Single-residue variants of a minibinder against a bacterial DUF35 domain-containing protein

The target, a bacterial DUF35 domain-containing protein, was modelled with this sequence: MTEAGGKIAFVDYLILDDPPYLQAQECTSCGARYFDRRNACASCFEDQFRSVAIDQEGVVTSFSIVQMGPIPYVSAVVDCAGTSVKCTIMNVEPSPEYVTLGMQVKLMTYSMGEDSEGTEAIAFGFEPI

The starting design was a minibinder of 73 residues: MLPAMLELTAFFEDGSELVKYKYVEANGSLKEFKEMIMREFMSYIKEAERIKGRKPVRAEVFAPGGLIMTWNN

Folding the sequences together gives this model.
């Protein structure tokens, strides 16, 4: 049950704190990090995890300009100090002229809009520094 | 109404990937929206198996709001 006009994170690994951050689950045995819920580490198969906050800044390691829908966007992978994050690059023209590999970016949040119950969904992306 | 462009990706043991883009909109609650995305995702995993002739080892659905769901064989 949600209060009318409330805000929630669109994905459960976005923590709406001040500042907002992404929370990974880190295997305590080998250090592998995951954003999905797991019963066992996919790398070493141990089952103990701790929550870690991902660095707010990163560098673009891959991207694609997606033009299949009504509004073009940049689908990317950003390396945040050793943790790769699949995301959208925001606040930049979605073209290869303005988005490059190695580009420095930082975490940001934005509203996706409201659902039928007045709940606002908050998403994350990365934007140029 | 919440719109999204879904990026549905299936990963295969030979290292290949199959990607589908699907635009969706929903009029209901955020919960109903995510349930619809789950149905699209499960349907896509079956479609990917039919196209490749083998079951994916992993799959994901991403939208411009983040990685929504993952699946492992």
């Amino acid at each position: 049950m949600t209060e009318a006009g409330g805000k929630i994170a669109f994905v459960d690994y976005l923590i709406l704190d001040d500042p907002p951050y992404l929370q990974a689950q880190e295997c305590t045995s080998c250090g592998a990090r995951y954003f999905d819920r797991r019963n066992a580490c996919a790398s070493c198969f141990e089952d103990q995890f701790r929550s870690v906050a991902i660095d707010q800044e990163g560098v673009v390691t891959s991207f694609s300009i997606v033009q299949m829908g009504p509004i073009p966007y940049v689908s990317a992978v950003v390396d945040c100090a050793g943790t790769s994050v699949k995301c959208t690059i925001m606040n930049v023209e979605p073209s290869p002229e303005y988005v490059t590999l190695g580009m420095q970016v930082k975490l940001m949040t934005y509203s996706m809009g409201e659902d039928s119950e007045g709940t606002e969904a908050i998403a994350f992306g990365f934007e140029p520094i | 109404m919440l719109p999204a462009m879904l990026e549905l990706t299936a990963f295969f043991e030979d290292g290949s990937e199959l990607v589908k883009y699907k635009y969706v909109e929903a009029n209901g609650s955020l919960k109903e929206f995510k349930e619809m995305i789950m149905r699209e995702f499960m349907s896509y995993i079956k479609e990917a198996e039919r196209i490749k002739g083998r079951k994916p080892v992993r799959a994901e659905v991403f939208a411009p709001g983040g990685l929504i769901m993952t699946w492992n064989n």

The site spanned several target strands and loops. The binder's helix lay against target Phe10, next to a binder loop that met target Ser116. The binder's strands reached target Tyr13, Met68, Pro70, Tyr73 and Lys86, among others. Every structure and effect reported here was computed, not measured.

Mutant 1. The predicted effect of swapping methionine 1 to lysine on binding was neutral. Met1 had only grazed target Glu114, whereas Lys1 formed a backbone-to-backbone hydrogen bond with it, to no evident advantage. The starting design remained the running best.

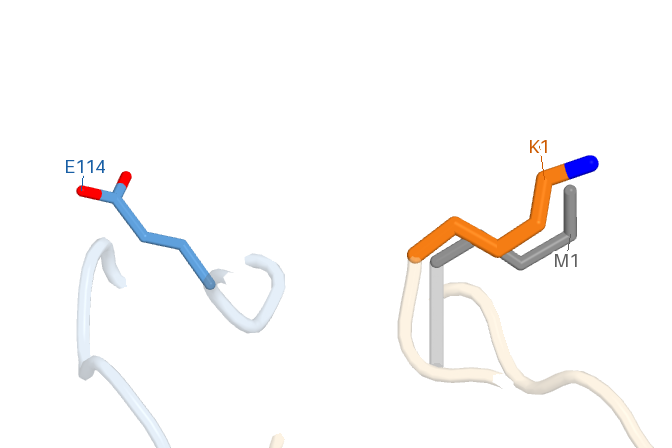
Methionine 1 to lysine beside target Glu114, with the old side chain gray, the new one orange and the target blue. Each close-up shows one of several predicted models, with close polar atoms joined by dashes; the text follows the consensus of the predictions, so the two can differ.

Mutant 2. With phenylalanine 62 swapped to lysine, modelled binding appeared unaffected. Lysine kept this strand position's packing against target Lys86 and Cys87 and added hydrogen bonds to target Ser75 and the Cys87 backbone. Meanwhile, binder Glu60 replaced Glu7 as the salt-bridge partner of target Lys86, and binder Arg58 brought a like charge near it. Gains and losses may have cancelled, and the swap was not kept.

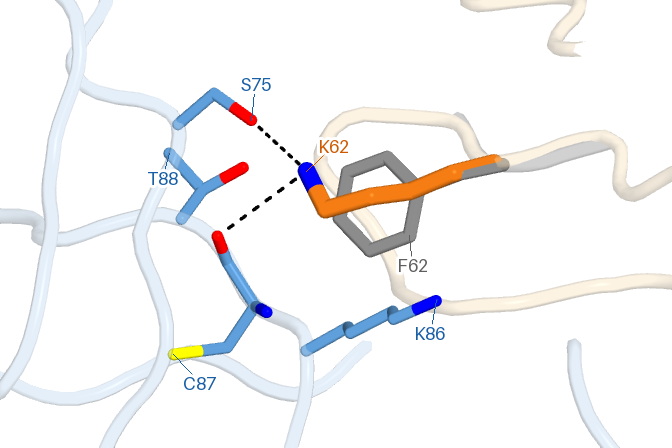
Phenylalanine 62 to lysine, with target Ser75, Lys86, Cys87 and Thr88.

Mutant 3. For the glycine 28 to glutamine variant, the predicted strength of binding was unchanged. Either loop residue bonded to target Ser116 through its backbone, and binder Met1 gained a backbone bond to target Glu114. The swap was not kept.

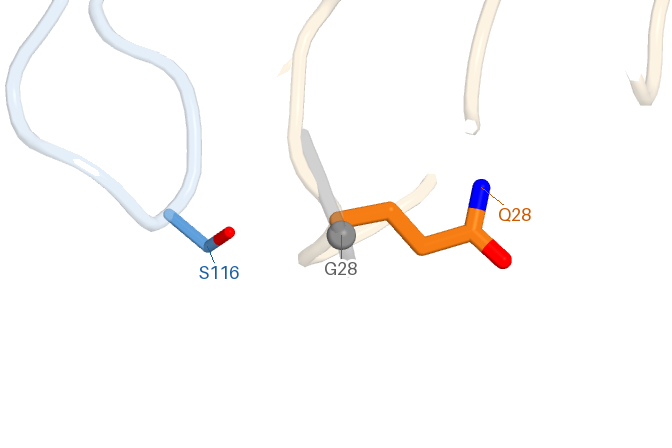
Glycine 28 to glutamine, with target Ser116.

Mutant 4. As far as predicted binding went, glycine 65 to isoleucine was detrimental. The loop glycine had sat lightly against target Phe10, Val11, Tyr110, Ala123 and Phe124, while isoleucine rested on target Met112. A branched side chain probably did not fit the original space, and glycine stayed.

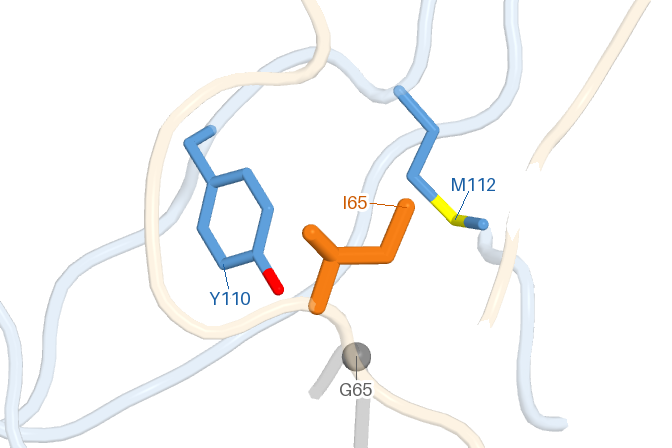
Glycine 65 to isoleucine, with target Tyr110 and Met112 and the old binder laid onto the new pose.

Mutant 5. Following the swap of leucine 30 to lysine, the target was expected to be bound worse than by the running best. From the helix, Leu30 had packed against target Ile8, Phe10, Asp115 and Ala121, with a backbone hydrogen bond to Asp115. Lysine made no lasting contact, and the adjacent binder loop lost bonds to target Ser116. This largely nonpolar patch probably could not accommodate a charge, and leucine stayed.

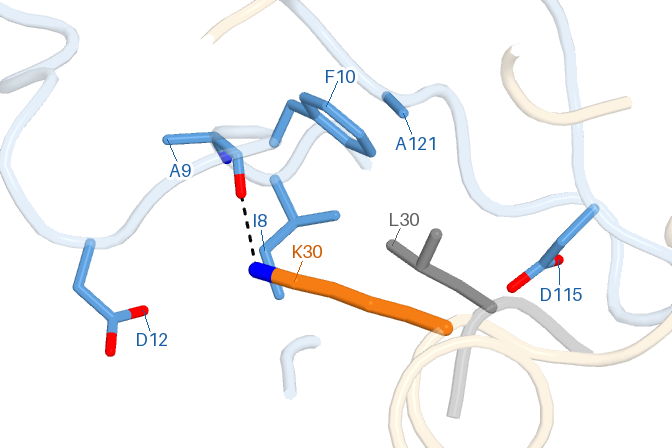
Leucine 30 to lysine, with target residues including Ile8, Phe10, Asp115 and Ala121.

Mutant 6. The computed effect of glutamate 7 to tryptophan on binding was detrimental. Glu7, on the first strand, had hydrogen-bonded to target Tyr73 and Ser75 and formed a salt bridge with target Lys86. Tryptophan merely lay against Ser75. Its uncharged ring apparently could not replace a carboxylate serving two hydroxyls and an amine, and glutamate stayed.

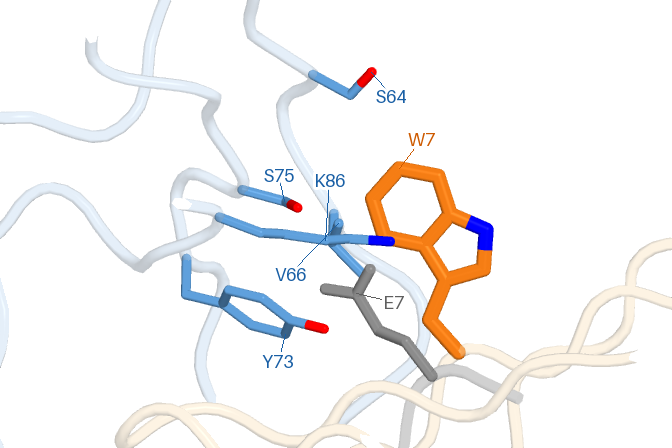
Glutamate 7 to tryptophan, with target residues including Tyr73, Ser75 and Lys86.

Mutant 7. With asparagine 27 swapped to histidine, predicted binding appeared unaffected. Both loop residues only brushed target Ser116, suggesting that little depended on this side chain. The swap was not kept.

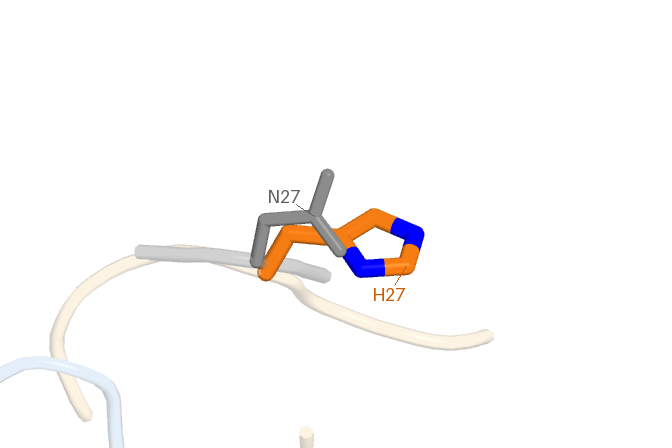
Asparagine 27 to histidine, with no target residue near enough to draw.

Mutant 8. For the glycine 66 to tyrosine variant, the predicted strength of binding shrank. Gly66, on the fourth strand, had skimmed target Val11, Tyr13 and Phe124. Tyrosine packed against target Phe10, Val11, Ala123 and Phe124, while binder Leu2 lost contact with target Asp115. The contacts did not clearly explain the decline, though the ring may have disturbed how the binder sat. Glycine stayed.

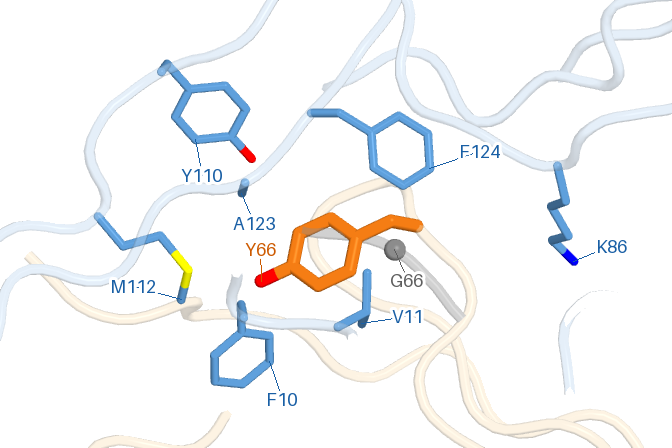
Glycine 66 to tyrosine, with target residues including Phe10, Val11, Ala123 and Phe124.

Mutant 9. As far as modelled binding went, glycine 28 to leucine was beneficial, and this mutant became the running best. The backbone bonds to target Ser116 persisted, and binder Met1 gained one to target Glu114. Glutamine had done the same without benefit, so these contacts did not explain the gain.

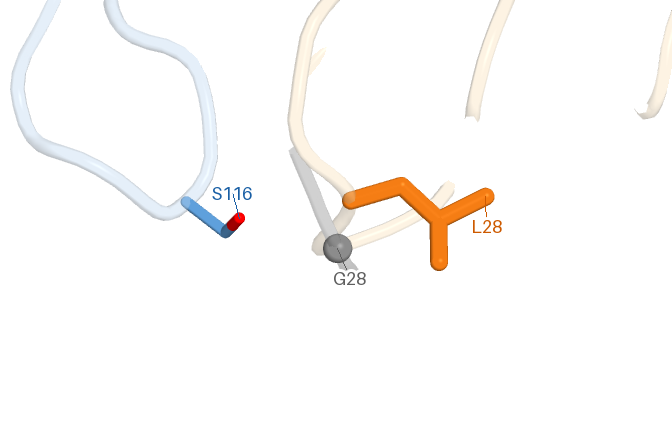
Glycine 28 to leucine, with target Ser116.

Mutant 10. Following the swap of glutamate 35 to glutamine, the target was predicted to be bound about as well as by the running best. Neither helix residue engaged the target consistently, which may be why removing the charge mattered little. The swap was not kept.

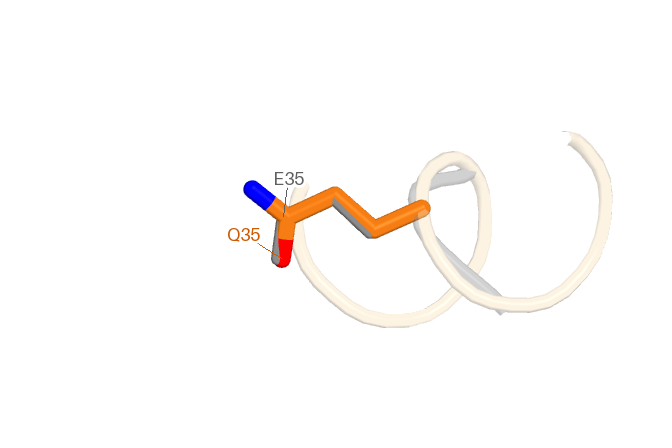
Glutamate 35 to glutamine, with no target residue near enough to draw.

Mutant 11. The predicted effect of glycine 65 to alanine on binding was detrimental. In the running best, the Gly65 backbone hydrogen-bonded to target Tyr110. Alanine exchanged that bond for packing against target Phe10, Met112 and Ala123. Even a methyl group seemed too much here, and glycine stayed.

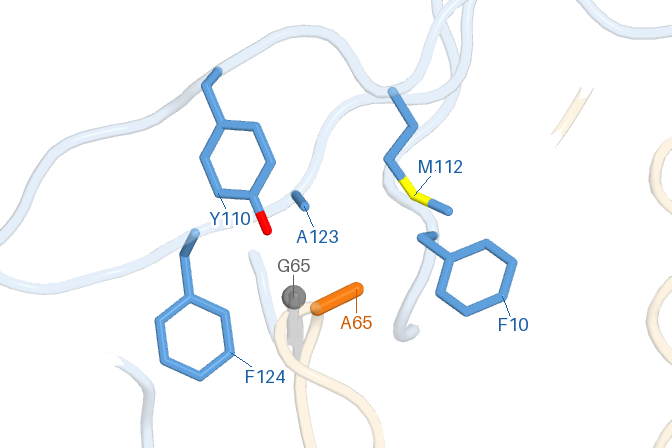
Glycine 65 to alanine, with target Phe10, Tyr110, Met112, Ala123 and Phe124.

Mutant 12. With tyrosine 23 swapped to isoleucine, computed binding appeared diminished. Tyr23, on the second strand, had rested against target Pro70, whereas isoleucine scarcely reached target Gly69 and Pro70. Aromatic rings stack well on proline, and the shorter side chain probably could not substitute. Tyrosine stayed.

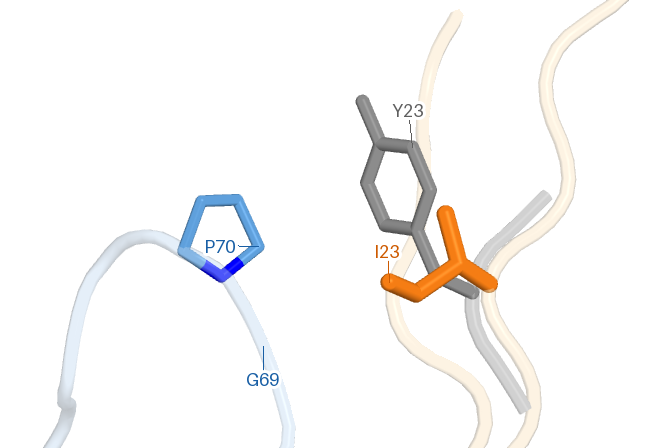
Tyrosine 23 to isoleucine, with target Gly69 and Pro70.

Mutant 13. For the isoleucine 68 to glutamine variant, the predicted strength of binding grew, and the swap joined Leu28 in the running best. This fourth-strand position switched its packing from target Phe10 to target Lys86. Binder Phe62 and Pro64 gained contact with target Thr88, the backbone bond to target Tyr13 passed from binder Leu67 to Gly66, and binder Thr70 lost its bond to target Asp36. The flexible polar side chain may have let the strand settle more favorably.

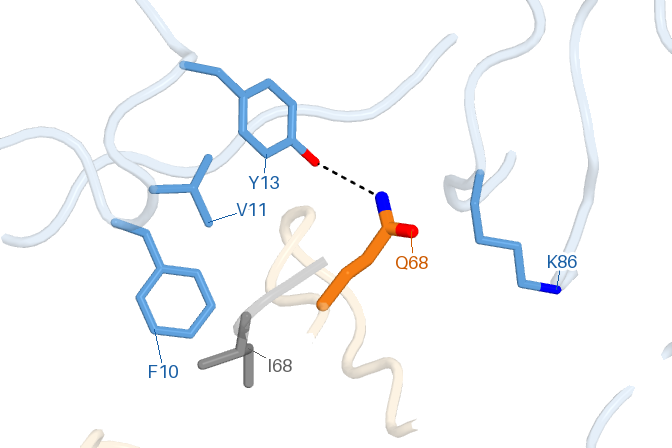
Isoleucine 68 to glutamine, with target Phe10, Val11, Tyr13 and Lys86.

Mutant 14. As far as predicted binding went, methionine 1 to glycine was neutral. The backbone bond to target Glu114 gave way to a glancing contact. As with lysine here, that bond seemed to count for little, and the swap was not kept.

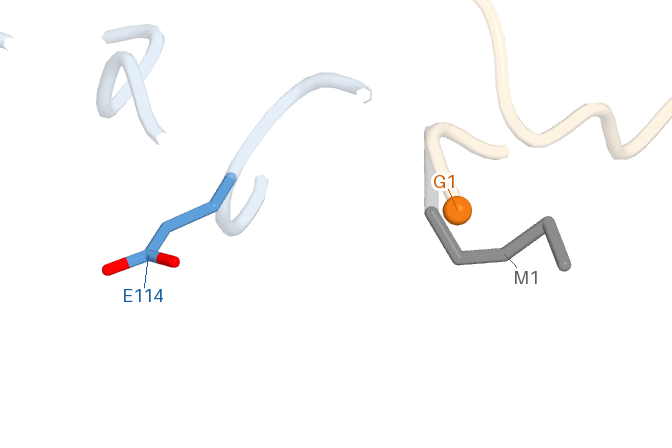
Methionine 1 to glycine, with target Glu114.

Mutant 15. Following the swap of lysine 22 to arginine, the target was expected to be bound about as well as by the running best. This second-strand position kept its positive charge and had no stable target contact in either form. The swap was not kept.

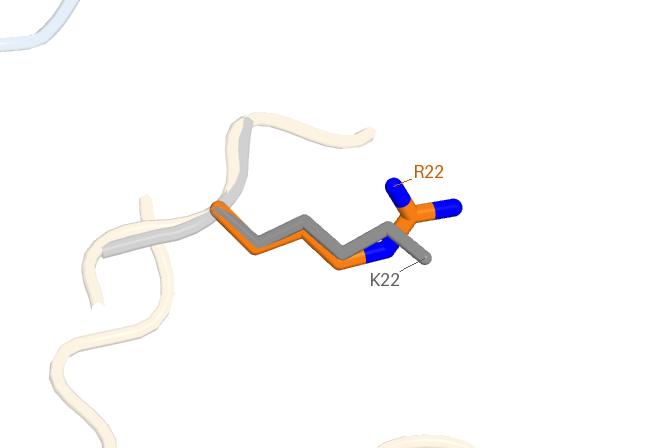
Lysine 22 to arginine, with no target residue near enough to draw.

Mutant 16. The modelled effect of leucine 2 to arginine on binding was detrimental. Leu2, on the first strand, had lain against target Glu114 and Asp115. Instead of pairing with those acids, arginine packed against target Met112 and bonded to its backbone. Binder Met1, Met5 and Asn27 also lost contacts, suggesting a wider loosening. Leucine stayed.

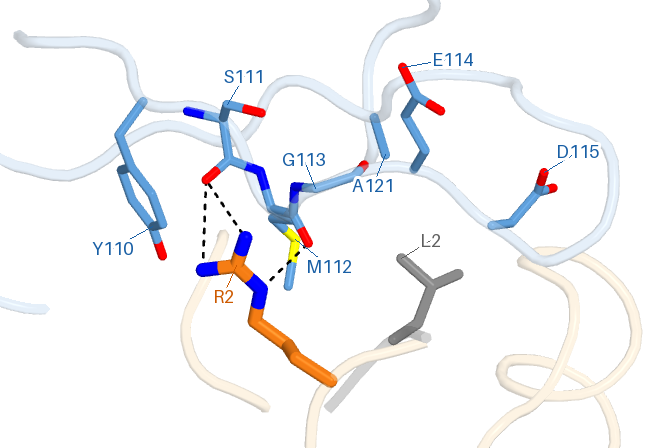
Leucine 2 to arginine, with target residues including Met112, Glu114 and Asp115.

Mutant 17. With glycine 65 swapped to glutamate, predicted binding appeared greatly diminished. Like alanine, glutamate lost the bond to target Tyr110 and pressed against target Phe10, Met112 and Ala123. Placing a charge among these nonpolar residues probably compounded the cost of added bulk. Glycine stayed.

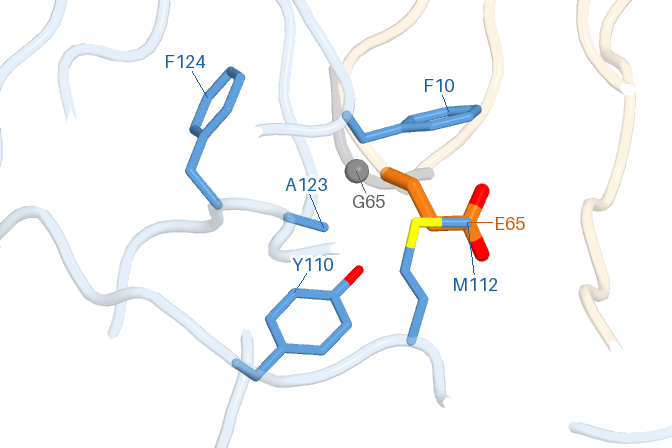
Glycine 65 to glutamate, with target Phe10, Tyr110, Met112, Ala123 and Phe124.

Mutant 18. For the asparagine 27 to methionine variant, the computed strength of binding held steady. Both residues leaned on target Ser116, consistent with the tolerance seen for histidine. The swap was not kept.

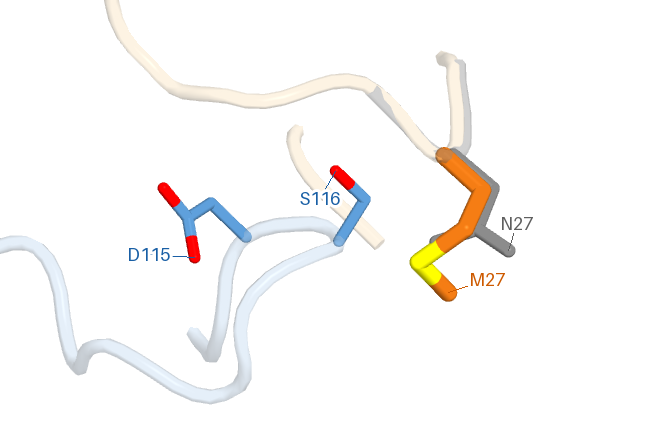
Asparagine 27 to methionine, with target Asp115 and Ser116.

Mutant 19. As far as predicted binding went, proline 64 to threonine was beneficial, and this mutant became the running best. Threonine preserved the loop's packing against target Tyr73 and Thr88, and binder Leu67 gained contact with target Val11. Removing the proline ring may have let the loop and following strand adjust.

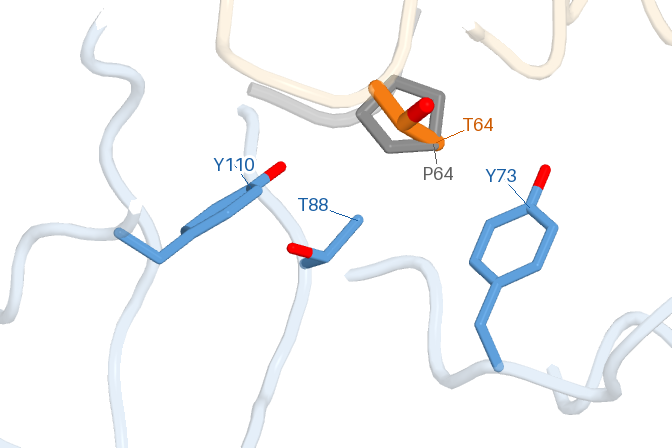
Proline 64 to threonine, with target Tyr73, Thr88 and Tyr110.

The best design overall combined Leu28, Thr64 and Gln68 and was predicted to bind far better than the start. Its sequence was: MLPAMLELTAFFEDGSELVKYKYVEANLSLKEFKEMIMREFMSYIKEAERIKGRKPVRAEVFATGGLQMTWNN

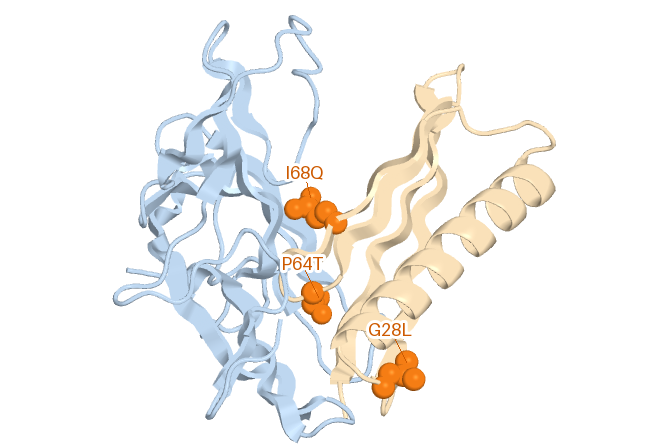
The final complex, with the target pale blue, the binder pale orange and the side chains that differ from the start as orange spheres.

In this confidently modelled interface, the predictions favored a nonpolar leucine at binder position 30 against target Ile8 and Phe10, and another at position 2 along target Glu114 and Asp115. They favored a carboxylate at position 7 for target Tyr73, Ser75 and Lys86, and an aromatic ring at position 23 on target Pro70. Glycine was preferred at positions 65 and 66, whose backbones bonded to target Tyr110 and Tyr13, respectively. Binder Tyr21, on target Val66 and Met68, and binder Phe33 and Lys34, on target Phe10, also formed part of the interface but were not varied.

The predictions further favored threonine over proline at position 64, leucine at position 28 for reasons the contacts left open, and a polar glutamine at position 68, which in the final model touched target Lys86 and hydrogen-bonded to target Tyr13. Binder positions 1, 22, 27, 35 and 62 tolerated the swaps tried. The predictions argued against positive charge at positions 2 and 30, loss of the acid at 7 or the ring at 23, and added bulk at 65 or 66, above all glutamate at 65, even where the larger residue made new contacts.